The target was a DUF3194 domain-containing protein.

Target sequence: MKNKLKNLTQEDLNQISDFISSSAQNFISQKVSQKEINDLDIKVELSYDEKLEVDITIDLSLDDLSSASPDIVDEAIEHSFEVLEPFLDLNFRT

Starting nanobody sequence: QVQLQESGGGLVQPGGSLRLSCAASGSLDGIYGMGWYRQDPGKGRELVALIDDDMEPEYAGSVKGRFTISRDNAKNTVYLEMSSLKPEDTAVYYCNARLYRLFGVRAHFWGQGTQVTVSS

Predicted structure:
Amino acid sequence: MKNKLKNLTQEDLNQISDFISSSAQNFISQKVSQKEINDLDIKVELSYDEKLEVDITIDLSLDDLSSASPDIVDEAIEHSFEVLEPFLDLNFRT
Amino acid sequence: QVQLQESGGGLVQPGGSLRLSCAASGSLDGIYGMGWYRQDPGKGRELVALIDDDMEPEYAGSVKGRFTISRDNAKNTVYLEMSSLKPEDTAVYYCNARLYRLFGVRAHFWGQGTQVTVSS
């Protein structure tokens, strides 16, 4: 009746985690060239107990000459949650 | 976009007190809880205190009786009153907000962190 997830398996959680990580990486790559990135670490922690818990943290180290917005990490996290909703709707609802 | 603005960190002597504040703004639909975590260099973030809707505050054992979490829902602001501070409380303190999203997803958002240093 309402938007409801099917019972998720561990393989489903891995697929969701990969989707989130790829979405955040793609968002950042569209805004910052690879040459400007010294290091990018995207951590996606998922847990599932009746409800899906999603925790996304991003550590981005940029070259000193980069002019990228200081908000890019926060924007990438928000984007990842925005695209997650239709991804779940398409692939994992009951 | 969810934004968390932390304040109140600083240097304090053992036995002293500090009050941390965190104001949430932006797209807060579905917010159901806020809290504080802390992190020593080279370690993961550990829970300090949580305050969720319709639940009693929850505290880490190491801070029970010394720290008090409270929330001003009108301002979407959470506070941590820290007293009887010890050198072991030295850490970066992070504000955490938890929001419901579609499908019952529980999304976590984090502030930038504020340094608390307890040193004689």

All structures and binding effects described here were computed, not measured.

## Design 1: R106W, H108K

According to the prediction, the R106W/H108K variant bound far worse than the starting nanobody. The binder's R106 and H108 had paired with the backbone of a target strand at L52 and V54, and both side chains had engaged target E53. The variant could not be placed reliably, perhaps because those E53 interactions were disrupted.

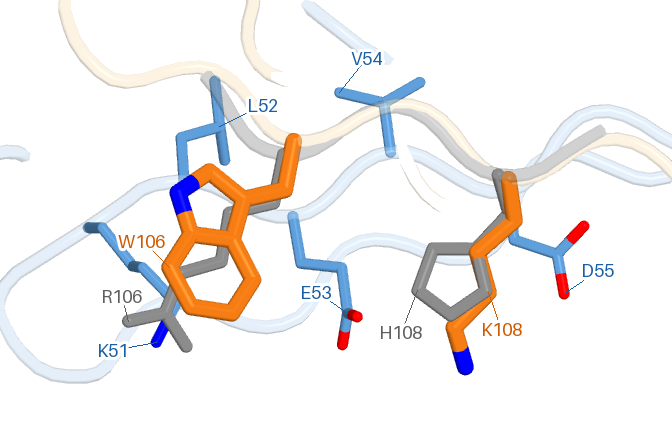
R106W and H108K, with old side chains in gray, new ones in orange and target residues K51 to D55 in blue. In every panel, a dashed line is a polar contact in that particular model; the text follows the consensus of the predictions, so the two can differ.

## Design 2: G33A, F103D

G33A with F103D likely made binding neither tighter nor looser. The phenylalanine had rested against target N3, L5, L88 and D89, whereas aspartate made a backbone hydrogen bond to target R93. A new backbone bond from binder G104 to target L52 may have helped compensate. Position 33, in CDR1, had no lasting contact either way.

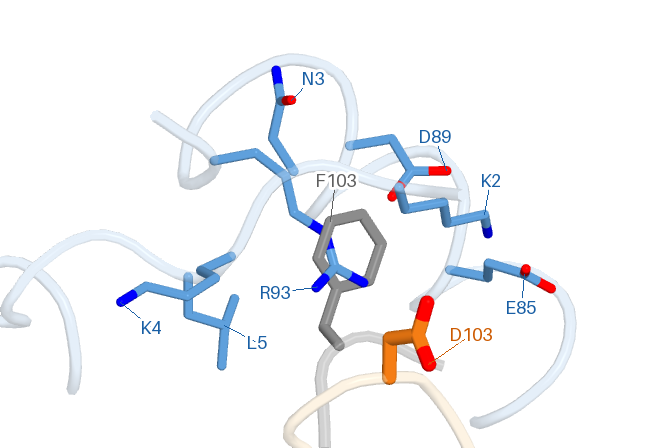
F103D near target N3, L5, D89 and R93.

## Design 3: F103H, A107D

Carrying F103H and A107D, the binder was predicted to bind far worse than the start. No dependable pose emerged. A107 had sat against target F81, so burying a charge beside that ring was a plausible cause.

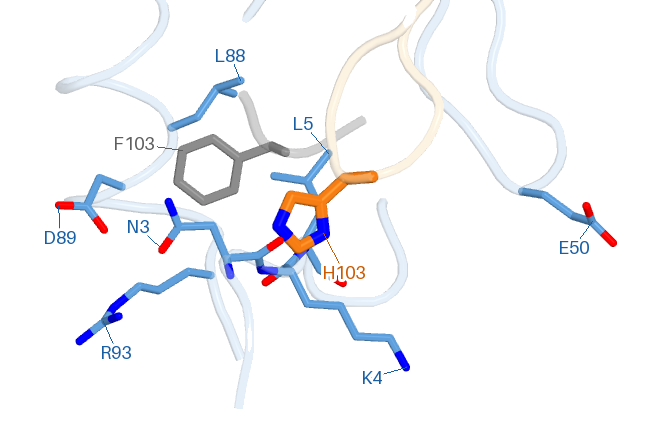
F103H overlaid on the earlier pose, near target L5, L88 and D89.

## Design 4: G104V, A107Y

In this model, G104V with A107Y appeared to leave the binder far worse at binding. G104 had only grazed target K51 and L52, while A107 had met target F81. The larger side chains may have crowded the interface, though the pose was too uncertain to tell.

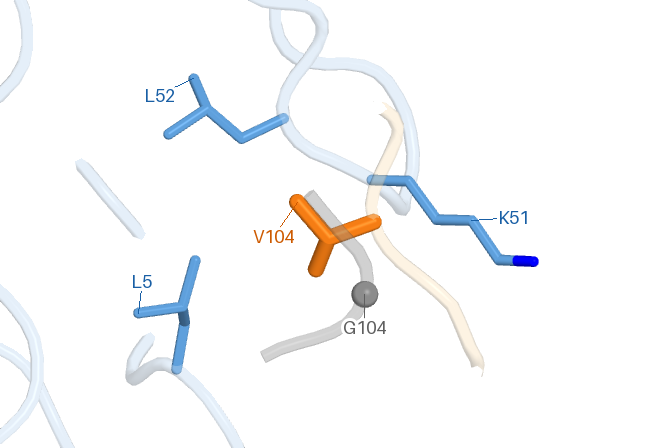
G104V overlaid on the earlier pose, near target L5, K51 and L52.

## Design 5: L102S

The modelled interaction of the L102S variant gained greatly in strength over the start. In this CDR3 position, leucine had merely leaned on E85 of a target helix. Serine kept that contact and added a hydrogen bond, suggesting that a small hydroxyl suited the carboxylate better than a hydrocarbon did. This became the current lead.

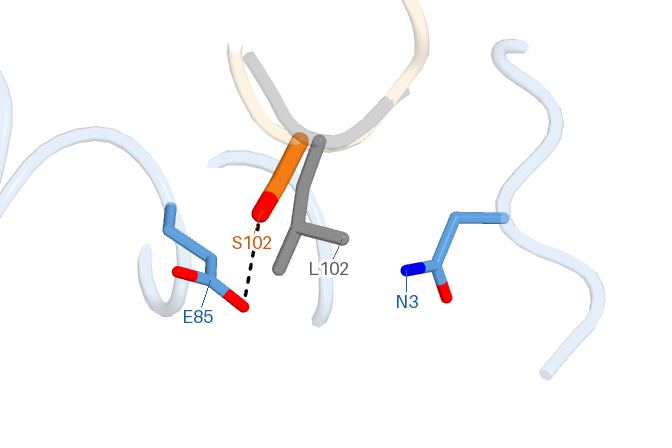
L102S near target N3 and E85.

## Design 6: S102H, F103N

With S102H and F103N in place, the binder underperformed the current lead in the prediction. Histidine touched target E85 but lost serine's hydrogen bond. Asparagine bonded to target D89 and touched R93, giving up phenylalanine's broad packing. Either loss could have mattered.

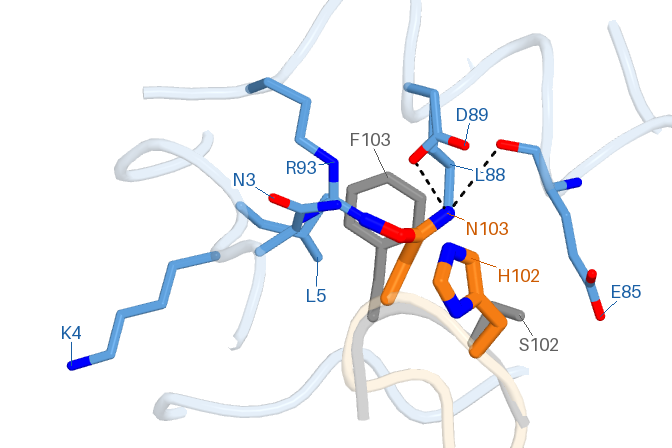
S102H and F103N near target E85, D89 and R93.

## Design 7: F103Y, H108Q

The F103Y/H108Q variant was predicted to bind far worse than the current lead. F103 had lain against target L5, L88 and their neighbors, and H108 had hydrogen-bonded to target E53 and V54. Without a reliable pose, neither change could be singled out.

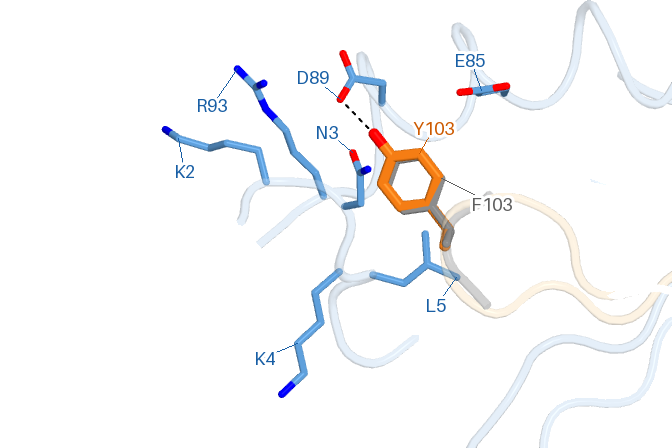
F103Y near target N3, L5 and D89.

## Design 8: G104D

G104D likely left binding neither tighter nor looser than in the current lead. Where glycine had made little contact, aspartate formed a salt bridge to target R93 and bonded to the target backbone at L5 and L52. Lost packing at binder S102 and F103 may have cancelled those gains, and the change was not kept.

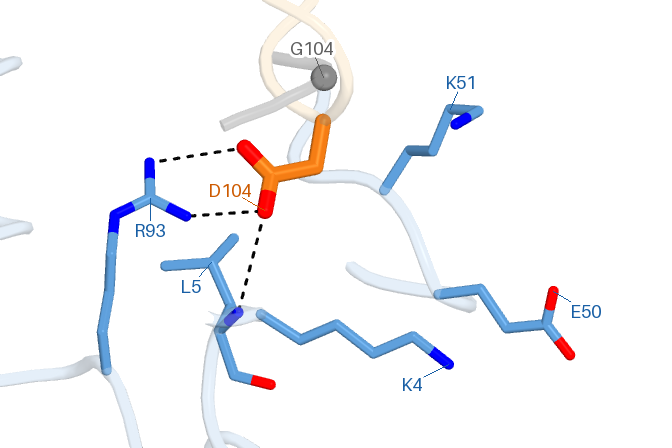
G104D near target L5 and R93.

## Design 9: S102H, R106W

Carrying S102H and R106W, the binder was expected to bind far worse than the current lead. Histidine scarcely reached target E85. Tryptophan preserved the backbone pairing but lost arginine's salt bridge to target E53. Both polar losses probably contributed, despite a new salt bridge from binder R101 to target E85.

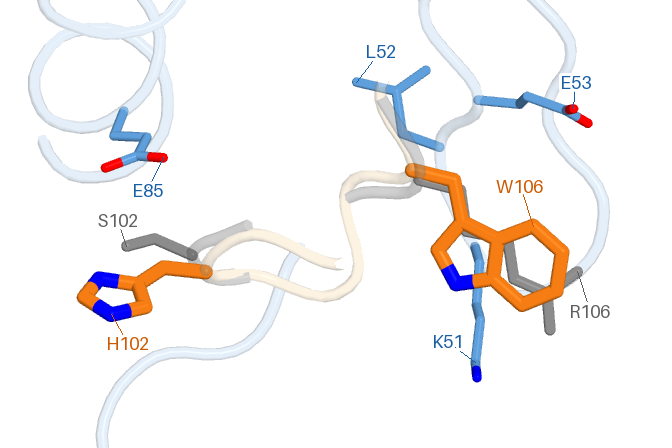
S102H and R106W near target K51, E53 and E85.

## Design 10: S102K, H108N

In this model, S102K with H108N appeared to weaken binding. Lysine, although oppositely charged, only rested against target E85, without serine's hydrogen bond. Asparagine reproduced histidine's contacts, but nearby binder R106 lost its salt bridge to target E53.

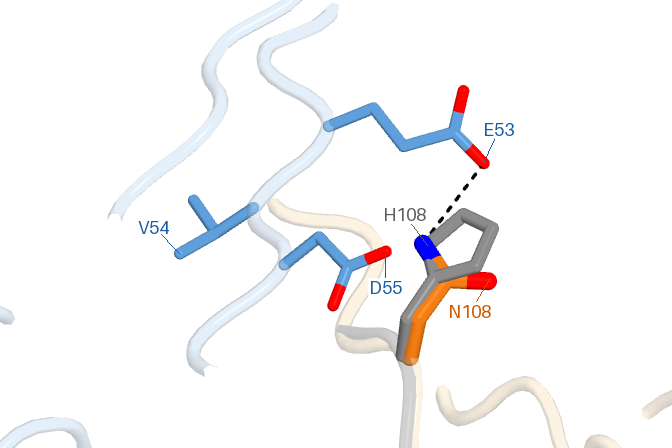
H108N near target E53, V54 and D55.

## Design 11: R101L, F103E

The computed interaction of the R101L/F103E variant gained strength over the current lead. Position 101 traded a salt bridge with target E78 for packing against target F81, a natural partner for leucine. Glutamate kept only target K4 from phenylalanine's contacts and added a backbone bond to target R93.

Nearby, binder S102 bonded to target R93 and binder G104 to target L52, while binder V105 shifted from the target strand to L88. The gain may have reflected this whole rearrangement. Both changes were carried forward.

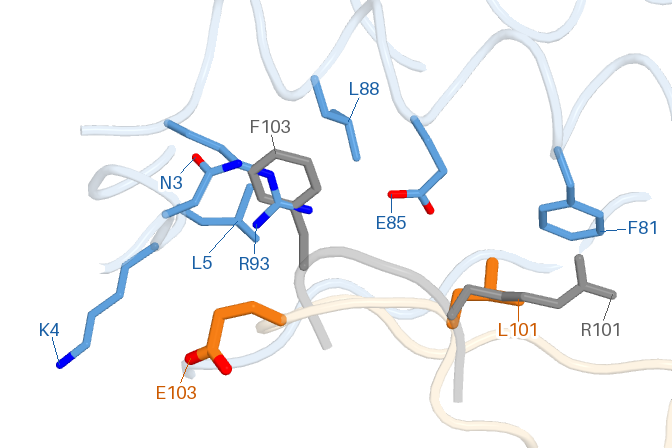
R101L and F103E near target K4, F81 and R93.

## Design 12: L28V, G33A

With L28V and G33A in place, the binder outperformed the current lead in the model. Neither CDR1 position touched the target consistently before or after, and binder R106 lost its packing against target E53, so the contacts did not explain the gain. This became the current lead.

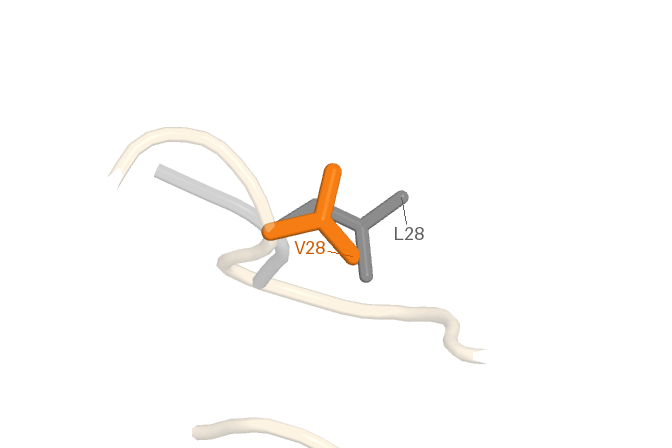
L28V, with no target residue close enough to draw.

## Design 13: G30S, G104D

According to the prediction, the G30S/G104D variant bound about as well as the current lead. Aspartate again reached target L5 and R93, but binder S102 and E103 lost their bonds to R93, apparently an even trade. Position 30 made no lasting contact, and neither change was kept.

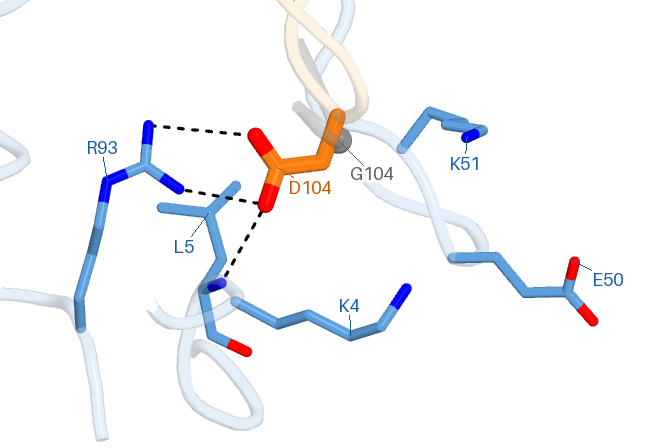
G104D beside target K4, L5 and R93.

## Design 14: G104S, A107F

G104S with A107F likely made a far looser binder than the current lead. G104 had bonded to the backbone of target L52, and A107 had touched target F81. The variant found no convincing pose, possibly because a ring could not fit in alanine's place.

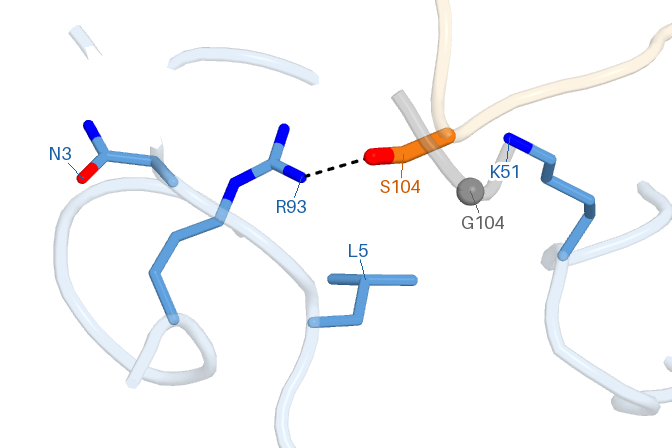
G104S near target L5, K51 and R93.

## Design 15: V105E, A107V

Carrying V105E and A107V, the binder was computed to bind far worse than the current lead. Glutamate gained a salt bridge to target R93, but put a charge against target L5 and L88 and close to the like-charged E85, probably at a cost. V107 still touched target F81, while binder S102 and E103 lost their R93 bonds.

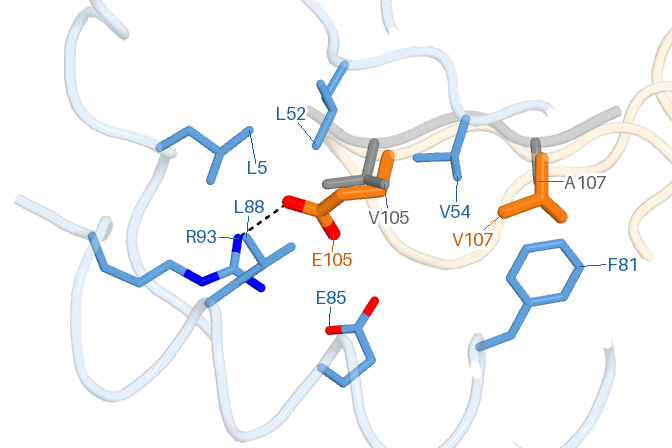
V105E and A107V near target L5, F81, E85 and L88.

## Design 16: R106Y, A107T

In this model, R106Y with A107T appeared to leave the binder far worse at binding. Tyrosine kept arginine's backbone pairing, and threonine stayed against target F81 while adding a bond to the backbone of target V54. Binder W110 lost its packing against target D55, which hardly explained so large a drop.

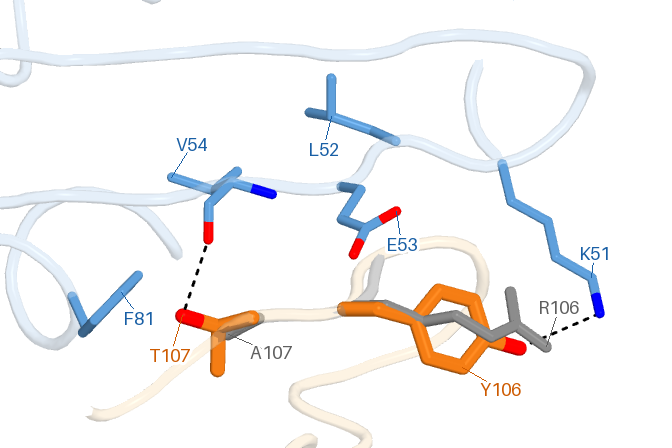
R106Y and A107T near target K51, V54 and F81.

## Design 17: G104F

The predicted interaction of the G104F variant lost much strength against the current lead. The backbone bond to target L52 survived, and the ring reached target N3, K4 and L5. However, binder L101 lost target E85, and binder S102 and E103 lost their bonds to target R93. Aspartate had brought the same losses, but with a salt bridge that may have repaid them.

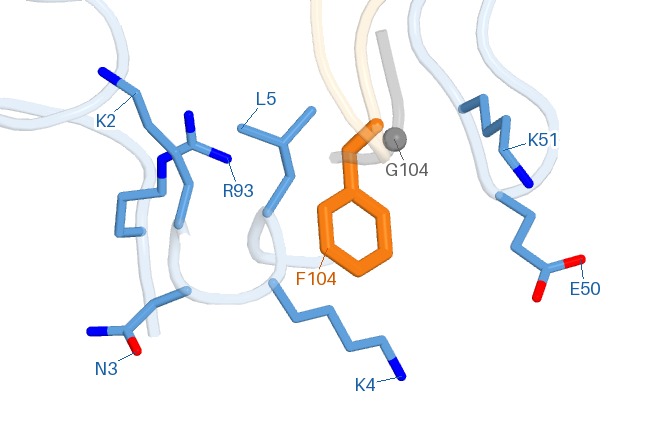
G104F near target N3, K4, L5 and R93.

## Design 18: L101N

With L101N in place, the binder was predicted to fall far short of the current lead. Leucine had rested against target F81 and E85, whereas the similarly sized but polar asparagine gave no trustworthy pose. This suggested that hydrophobic contact mattered here.

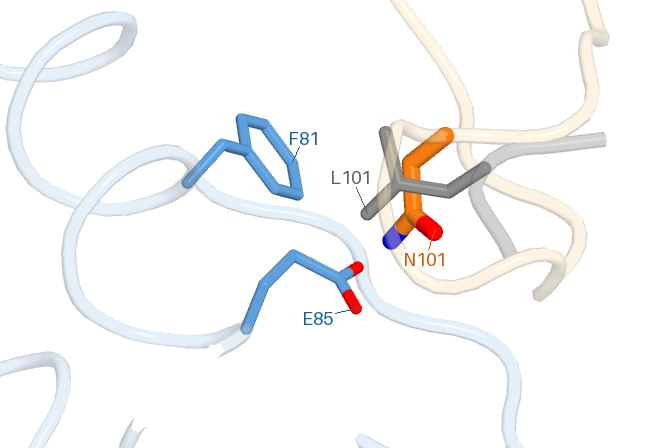
L101N overlaid on the earlier pose, near target F81 and E85.

## Final design

Design 12 was the best overall. It carried L28V, G33A, R101L, L102S and F103E, and was predicted to bind far better than the start, with a confidently modelled interface.

Final sequence: QVQLQESGGGLVQPGGSLRLSCAASGSVDGIYAMGWYRQDPGKGRELVALIDDDMEPEYAGSVKGRFTISRDNAKNTVYLEMSSLKPEDTAVYYCNARLYLSEGVRAHFWGQGTQVTVSS

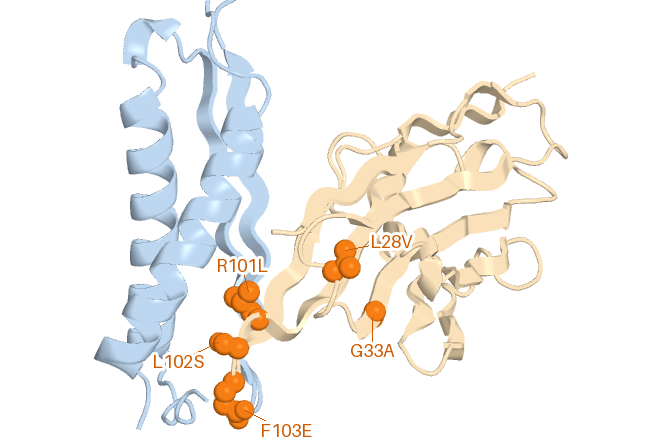
The final complex, with the target pale blue, the binder pale orange and side chains that differ from the start as orange spheres.

The predictions favored a CDR3 that paired its backbone with target L52 and V54 through G104, R106 and H108. Binder L101, A107 and F109 gave target F81 hydrophobic cover, V105 met target L5 and L88, and framework W110 bonded to target D55. The clearest preferences were serine at 102, hydrogen-bonding to target E85, and leucine over asparagine at 101. Position 103 did not need a ring, as acidic residues were accepted there.

Position 104 tolerated aspartate, but the predictions argued against phenylalanine there. They also disfavored histidine or lysine at 102, an acid at 105, anything larger than alanine at 107, and replacing R106 or H108, although these changes were tested only in pairs.